Mutating a minibinder against purine nucleoside phosphorylase

The surface this binder covers on purine nucleoside phosphorylase from Pseudomonadota combines an exposed strand edge with nearby hydrophobic side chains and loops bearing charged residues. The 94-residue minibinder pairs its third strand with that edge and rests other strands against the surrounding surface.

Target sequence: MICEICWLHLVLTNSLMQKIGMMKMIIIGRSFMLTTKTKPILLQPAWKLPANIRAVISTRNNEFNLATHVNDDPNKVMANRQQLRNFLPSDPFWLQQTHSTRVVKADLSKAVPDADASYTTDKGIVCAVMTADCLPILLTNASGDFVAAIHAGWRGLNNDIIAQTILKLSQFSPNDMLAFIGPAINQECFEIGKEVRESFLATDTAIAPFFIPSINNEKFMADLRGIAEYKLYKSGLLPQNITNPKICTKCNHNWFFSYRENPNTGRMASLIWKE

Starting binder sequence: DDEDEEEVEEKAAQAIESLKKAIDDVEAGKIGVAYLLVHGKLDNSEIFANRAAKKFKDKEDIEVFPAKFNILRPDEDGKYTVTEAFVGIRIKKK

Folding the sequences together gives this model.
């Protein structure tokens, strides 16, 4: 629904139009605002998928924020979520993302859980993650048996939310899994402190090549999507089954929300479901 | 599907202008890397990017890659169709 401020502006404008010419000026302005609200631009991954698997990613077009926790107008967020819902078989299984490694089975009958990944084998359940620079990773397999969505910032990535998600899906062979790494911050835009790099290297020294020195002293540029590819490979996915189009959110902040570009920005969603 | 040769050339010229500005900003040290999305009709997107990138190959390290996204835009009736895709261009110092 359009906010109270937009409605008051239209009412005042309609009063002025009555001065110019007498007409039965109905509250067309309110209906007009609702009918001229532009629908979102969405991305469809050009990802070879089983016929029963669907995926979409939202953009920042018309400031299409989907997050309720970033100090945005709640009425706008709810309207945006309703527009998104029109493309989906059910409400997204939203998560309260905490940068953890917690992975849950999607269950719309329960309150929104604290988790950073969800999965399901059920038809019509929409797994979803929200991001603005952090990695959104979508998973399925060649047979279309399951879907999963992963939110991986540096903490969750380092603590291996990828492996935890694949462990929850241990009934399925990783050799058959398909992964898509969506829009996220690229190495060239993602400066981190030495302590973040030290934390990754303490976990696995083989990750060293994914960091290069920044021009700022004692800082590094981190390739989070490269680390994600490595961790997917370590978990048993075949490299040809990992799709990583390397779309940077910060460099393309006209298309994507980017926290590093603006800490007060919104969130887009990456969504996957089985039909 | 009816994107004509004139429209293709206009989009290529726009991509070249954006790429020139990005190269200038990287060379001036205003940014360390630039990342541009060039979009167009599904069959032409890579042609646009390669053509624009080739013009400036000697100045910077330029990588062209196809983006794995189709763009879903609503038409005037609100129906979503796929007519475009992204192609990415990355520019960084050599």
């Amino acid at each position: 629904m359009i906010c109270e401020i937009c409605w008051l502006h239209l009412v005042l404008t309609n009063s002025l139009m009555q001065k110019i010419g007498m007409m039965k000026m109905i509250i067309i302005g309110r209906s007009f605002m609702l009918t001229t609200k532009t629908k979102p631009i969405l991305l469809q991954p050009a990802w070879k998928l089983p016929a029963n698997i669907r995926a979409v990613i939202s953009t920042r077009n018309n400031e299409f924020n989907l997050a309720t926790h970033v100090n945005d107008d709640p009425n706008k967020v709810m309207a945006n979520r309703q527009q998104l819902r029109n493309f989906l078989p059910s409400d997204p299984f939203w998560l309260q993302q905490t940068h953890s490694t917690r992975v849950v089975k999607a269950d719309l009958s329960k309150a929104v859980p604290d988790a950073d990944a969800s999965y399901t084998t059920d038809k019509g359940i929409v797994c979803a993650v929200m991001t603005a620079d952090c990695l959104p990773i979508l998973l399925t397999n060649a047979s279309g048996d399951f879907v999963a969505a992963i939110h991986a910032g540096w903490r969750g990535l380092n603590n291996d939310i990828i492996a935890q998600t694949i462990l929850k899906l241990s009934q399925f062979s990783p050799n058959d899994m398909l992964a898509f790494i969506g829009p996220a911050i690229n190495q060239e835009c993602f400066e981190i402190g030495k302590e973040v790099r030290e934390s990754f290297l303490a976990t696995d020294t083989a990750i060293a090549p994914f960091f290069i020195p920044s021009i700022n002293n004692e800082k590094f540029m981190a390739d989070l999507r490269g680390i994600a590819e490595y961790k997917l490979y370590k978990s048993g996915l075949l490299p040809q089954n990992i799709t990583n189009p390397k779309i940077c959110t910060k460099c393309n902040h006209n298309w994507f929300f980017s926290y590093r570009e603006n800490p007060n920005t919104g969130r887009m969603a990456s969504l996957i479901w089985k039909e | 599907d009816d994107e004509d040769e004139e429209e293709v050339e206009e989009k290529a010229a726009q991509a070249i202008e954006s790429l020139k500005k990005a190269i200038d900003d990287v060379e001036a040290g205003k940014i360390g890397v630039a990342y541009l999305l060039v979009h167009g009709k599904l069959d032409n997107s890579e042609i646009f990017a390669n053509r624009a990138a080739k013009k400036f190959k000697d100045k910077e390290d330029i990588e062209v890659f196809p983006a794995k996204f189709n763009i879903l835009r609503p038409d005037e009736d609100g129906k979503y169709t796929v007519t475009e895709a992204f192609v990415g261009i990355r520019i960084k110092k050599k």

All structures and binding outcomes here are computed, and none has been checked by experiment. Each round mutates the best design so far and is compared with it.

Q: What does A22K, in the binder's first helix, do?

A: It is predicted to bind better and is carried forward. Neither alanine nor lysine holds a steady target contact, but the binder shifts and its F65 gains contact with target I247. The benefit may be indirect.

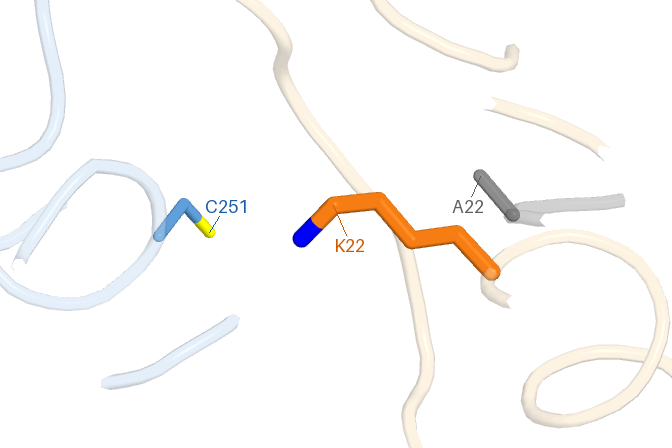
A22K is shown near target C251, with the old side chain gray, the new one orange and the target blue. In every panel, a dashed line is a polar contact in that particular model; the text counts only contacts that most of the models share.

Q: How do L37F in the first strand and N70Y and L72F in the third fare together?

A: Predicted binding is far worse. Beforehand, binder L37 rests against target I247, N252 and W255, while binder N70 and L72 pair with the backbone of target Q44 and L42. The larger rings may crowd the interface, but the variant cannot be placed reliably and no single mutation can be blamed.

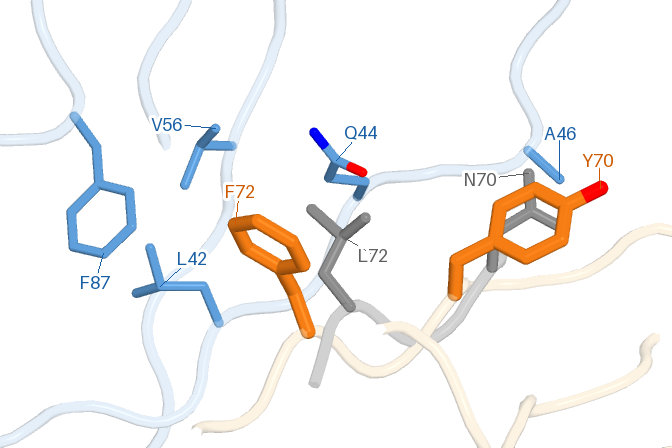
L72F and N70Y appear with target L42, Q44 and F87.

Q: What about K68W, in the loop before the third strand?

A: This variant is predicted to bind worse. Tryptophan keeps the backbone hydrogen bond to target A46 and contact with P245, but loses lysine's contacts with target F180 and T243. The binder moves, and its V33 and Y35 lose contacts too, suggesting that the rigid ring fits less easily than a flexible chain.

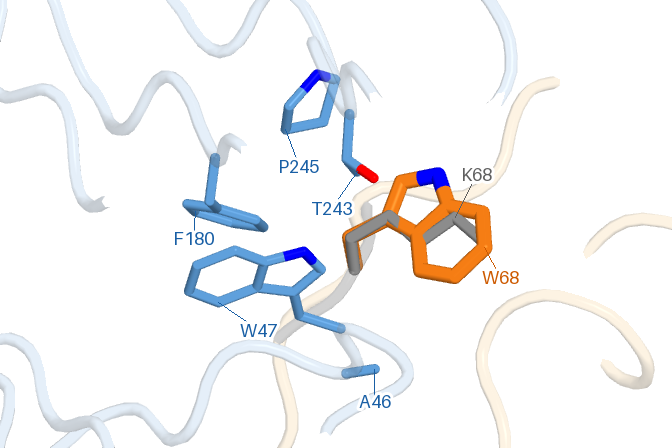
K68W is drawn with target A46, F180, T243 and P245, the old binder overlaid on the new pose.

Q: Does P66L, in the second strand, make a difference?

A: Yes, it is expected to bind worse. Proline only grazes target P245, and leucine makes no lasting contact. As the binder shifts, its A67 gains target P245, but its F65 loses target I247 and its K68 loses target F180 and T243. Proline's restricted backbone may help position these neighbors.

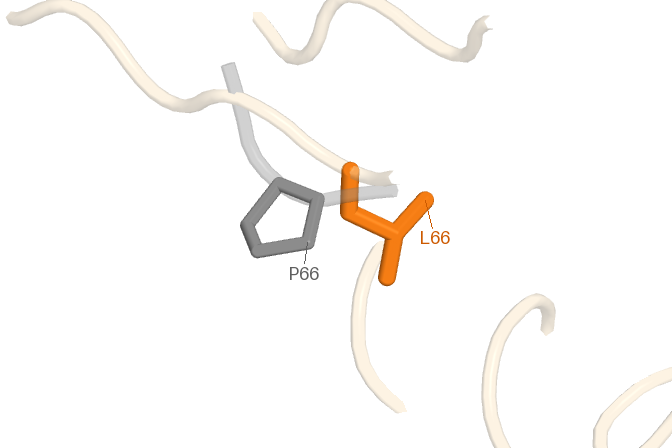
P66L is shown with no target residue close enough to draw.

Q: What follows from N70D, L72F and R73K, all in the third strand?

A: The design is predicted to bind better, and all three are kept. Binder D70 retains backbone pairing with target Q44 but loses asparagine's additional hydrogen bond. Binder F72 touches target L42, Q44 and F87, as leucine did, and binder K73 still meets target I41. These similar contacts do not explain the gain.

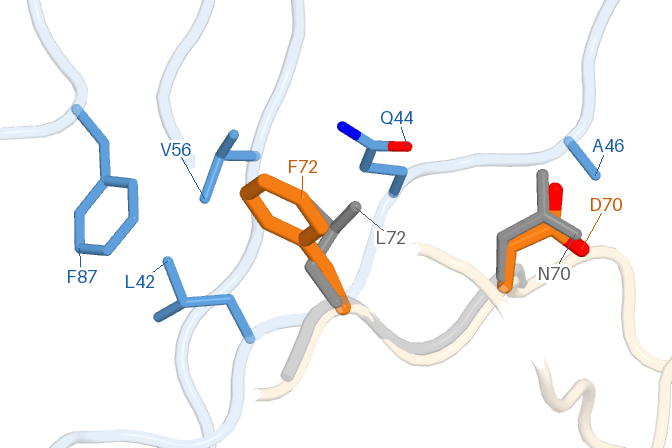
L72F and N70D are shown beside target L42, Q44 and F87.

Q: And if F72L alone restores the leucine?

A: Modeled binding is worse, so phenylalanine stays. Leucine keeps the backbone bond and packing with target L42 but no longer reaches target Q44 or F87. In this background, the larger ring appears to cover that patch better.

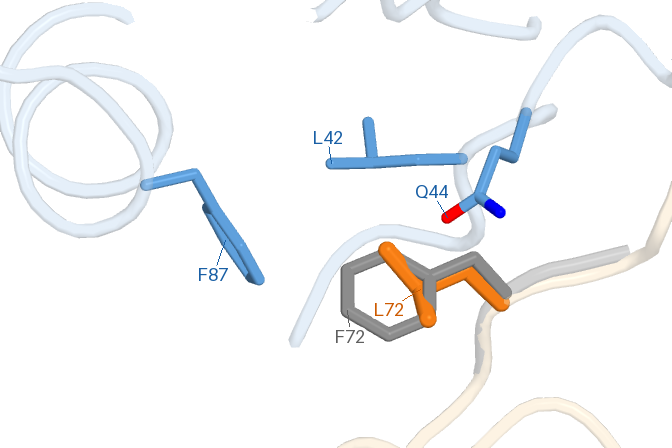
F72L appears with target L42, Q44 and F87.

Q: How does the third strand respond to F69S, D70E and F72L?

A: The combination is predicted to bind far worse. Binder F69 sits among target L43, I57, F180, P183, P245 and I247, a hydrophobic cluster of which serine retains only L43. Binder E70 preserves backbone pairing, L72 again covers less, and the pose changes. Lost packing plausibly contributes in this background.

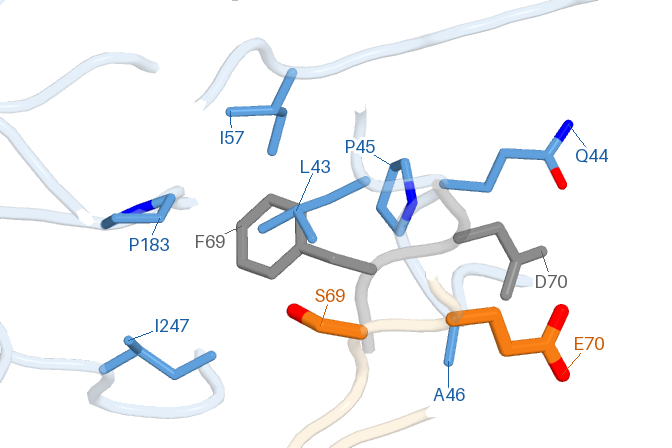
F69S and D70E are drawn with target L43, Q44, I57, P183 and I247.

Q: What does F69S do by itself?

A: It is predicted to bind far worse, with no dependable placement on the target. Small, polar serine cannot supply the ring's hydrophobic packing, on which this particular version of the binder seems to rely.

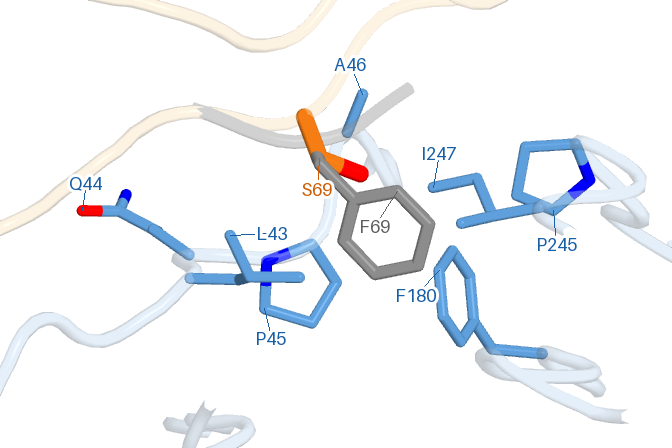
F69S is shown among target L43, F180, P245 and I247.

Q: What happens when K68M and D70M join G78D in the fourth strand?

A: Binding is expected to be far worse. The original residues make backbone hydrogen bonds with target A46, Q44 and K39, respectively. Replacing glycine could strain the backbone, and all three mutations alter charge, but the variant's position is too uncertain to reveal a cause.

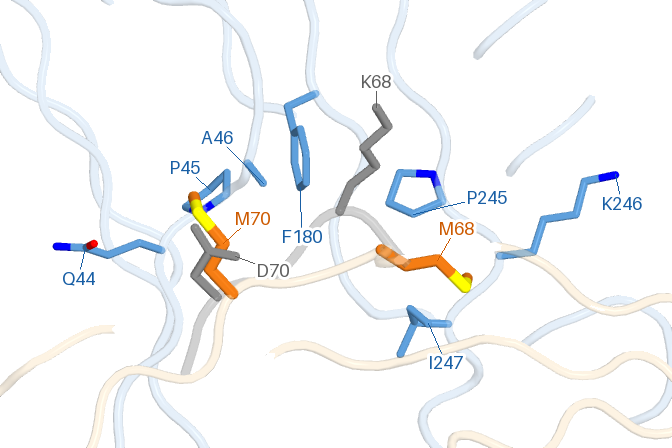
K68M and D70M are overlaid on the earlier pose near target Q44, A46 and P245.

Q: How do A67L in the loop, I71L in the third strand and Y80F in the fourth perform?

A: Together they are predicted to bind far worse, and no trustworthy pose emerges. Beforehand, binder A67 touches target I247, binder I71 touches target W255, and binder Y80 hydrogen-bonds to the backbone of target P40. Added bulk, altered branching or the missing hydroxyl could each matter.

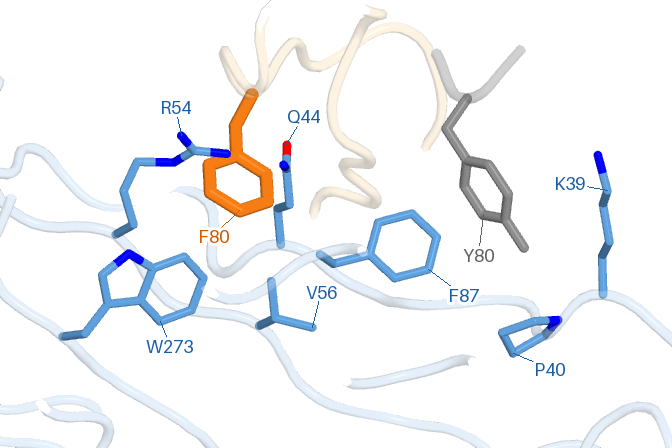
Y80F is overlaid on the earlier pose beside target K39, P40 and F87.

Q: What comes of L37A and D70E with F86M in the fourth strand?

A: The prediction is worse binding. Alanine gives up leucine's contacts with target I247 and N252, while methionine keeps target W255 but loses L43. Binder E70 still pairs with target Q44. Thinner hydrophobic packing is a likely cause, though the round does not separate the mutations.

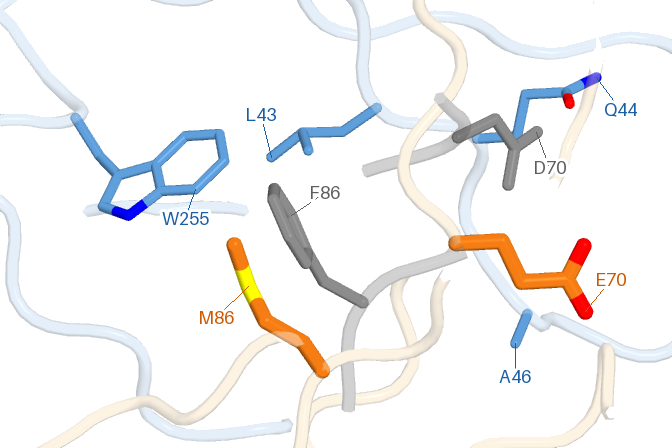
F86M and D70E appear with target L43, Q44 and W255, the old binder overlaid on the new pose.

Q: What if F48I, in the second helix, accompanies F69S and F72L?

A: This design is predicted to bind far better, and all three are carried forward. Binder position 48 has no steady target contact before or after, S69 only brushes the hydrophobic cluster, and L72 holds just target L42. Elsewhere, binder K22 gains a salt bridge to target E188 and binder I31 gains packing against target Q187 and I212, while binder Y35 and K68 lose some packing.

The new contacts may offset the missing rings, perhaps through repacking within the binder. F48I is not tested alone, however, so the credit belongs to the combination.

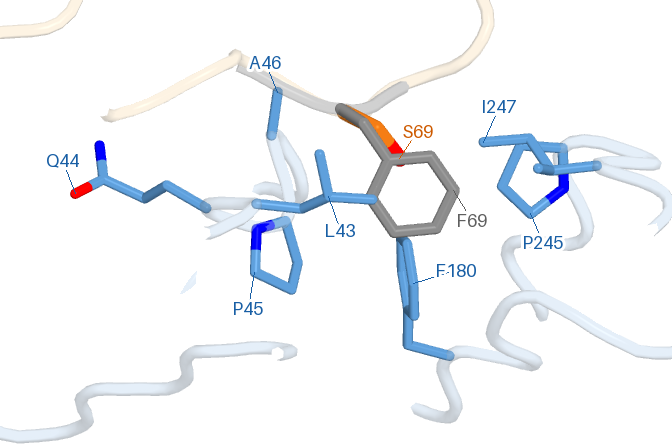
F69S is drawn with target L43, Q44, A46, F180, P245 and I247.

Q: Where do A34N in the first strand, A67Y and S69I lead?

A: They lead to far worse predicted binding. Binder N34 hydrogen-bonds to target K246, binder Y67 trades target I247 for packing and a hydrogen bond at P245, and binder I69 settles against target L43, A46, P245 and I247. Yet the binder's K22 salt bridge and recently gained I31 contacts disappear, which may outweigh those local gains.

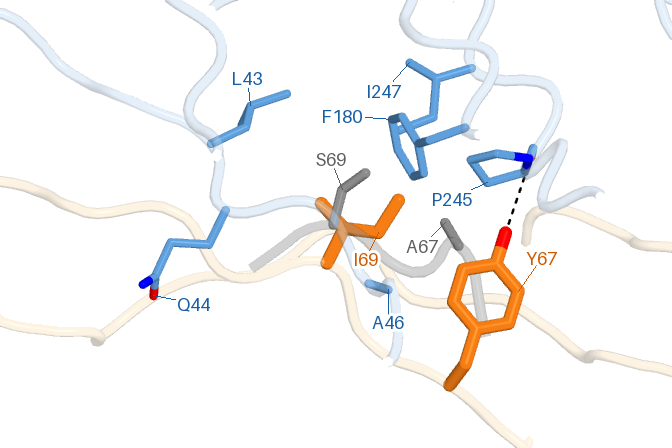
S69I and A67Y appear with target L43, A46, P245 and I247.

Q: How does L37H fare with V82I and T83V in the fourth strand?

A: The variant is expected to bind far worse and cannot be positioned with confidence. Beforehand, binder V82 only skims target Q44, and binder T83 has no steady contact. Polar histidine may poorly replace leucine against target I247 and N252, although its effect is not isolated.

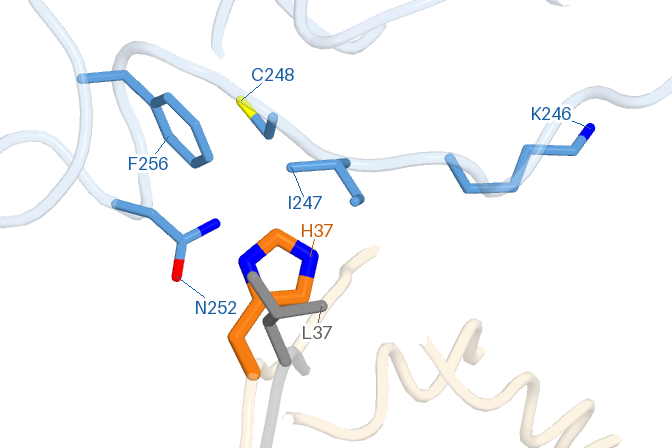
L37H is overlaid on the earlier pose near target I247 and N252.

Q: What about L37W on its own?

A: It is predicted to bind far worse, leaving no reliable pose. Tryptophan is probably too large for leucine's place against target I247 and N252. A need for medium hydrophobic bulk would also fit the mixed rounds containing phenylalanine, alanine and histidine here.

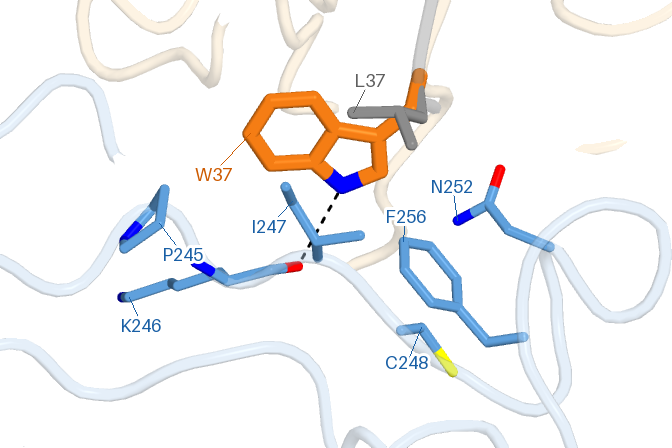
L37W is shown with target I247, N252 and F256.

Q: What is the effect of Y80F alone?

A: Computed binding is far worse. The ring still meets target P40 and F87 and exchanges K39 for L42, but without the hydroxyl it cannot hydrogen-bond to the P40 backbone. The binder shifts, and its I31 loses target Q187 and I212, suggesting that this bond steadies the wider interface.

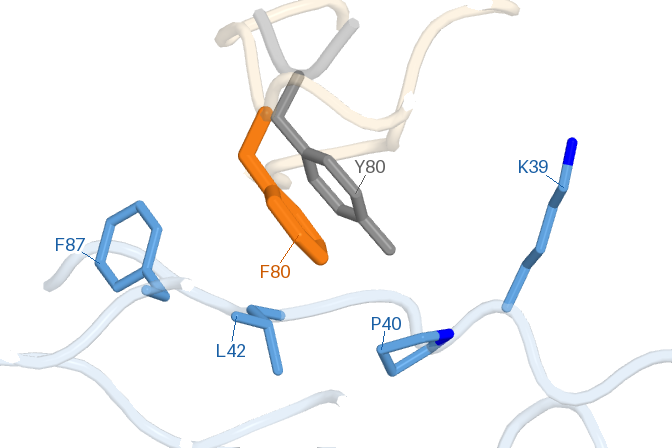
Y80F appears with target K39, P40, L42 and F87.

The best design overall comes from round 12 and is predicted to bind far better than the start, with a confidently modeled interface. It carries A22K, F48I, F69S, N70D and R73K, with position 72 back at leucine.

Final binder sequence: DDEDEEEVEEKAAQAIESLKKKIDDVEAGKIGVAYLLVHGKLDNSEIIANRAAKKFKDKEDIEVFPAKSDILKPDEDGKYTVTEAFVGIRIKKK

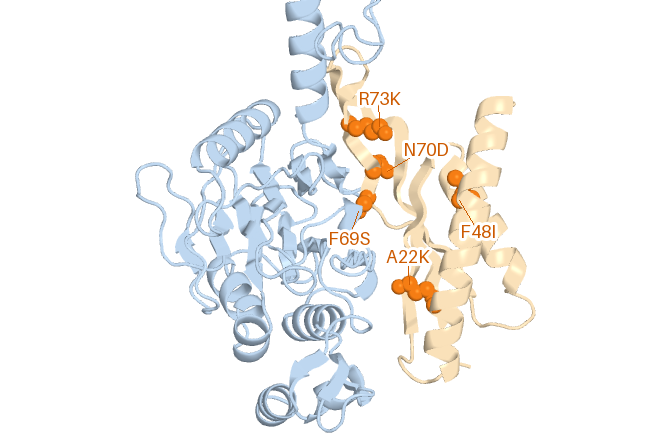
The final complex shows the target in pale blue and the binder in pale orange, with side chains that differ from the start as orange spheres.

The predictions favor a binder whose positions 68, 70 and 72 pair with the backbone of target A46, Q44 and L42, and whose Y80 offers a hydroxyl to target P40. They favor leucine at binder position 37 against target I247, proline at 66 and flexible lysine at 68, with hydrophobic I71 and F86 retained against target W255. Phenylalanines at binder positions 69 and 72 are preferred in the earlier background, but serine and leucine serve alongside I48, where the binder's positive K22 meets target E188 and its nonpolar I31 meets target Q187 and I212. The predictions argue against tryptophan at 37 or 68, removing the hydroxyl at 80, and adding local contacts at the expense of those made by binder K22 and I31.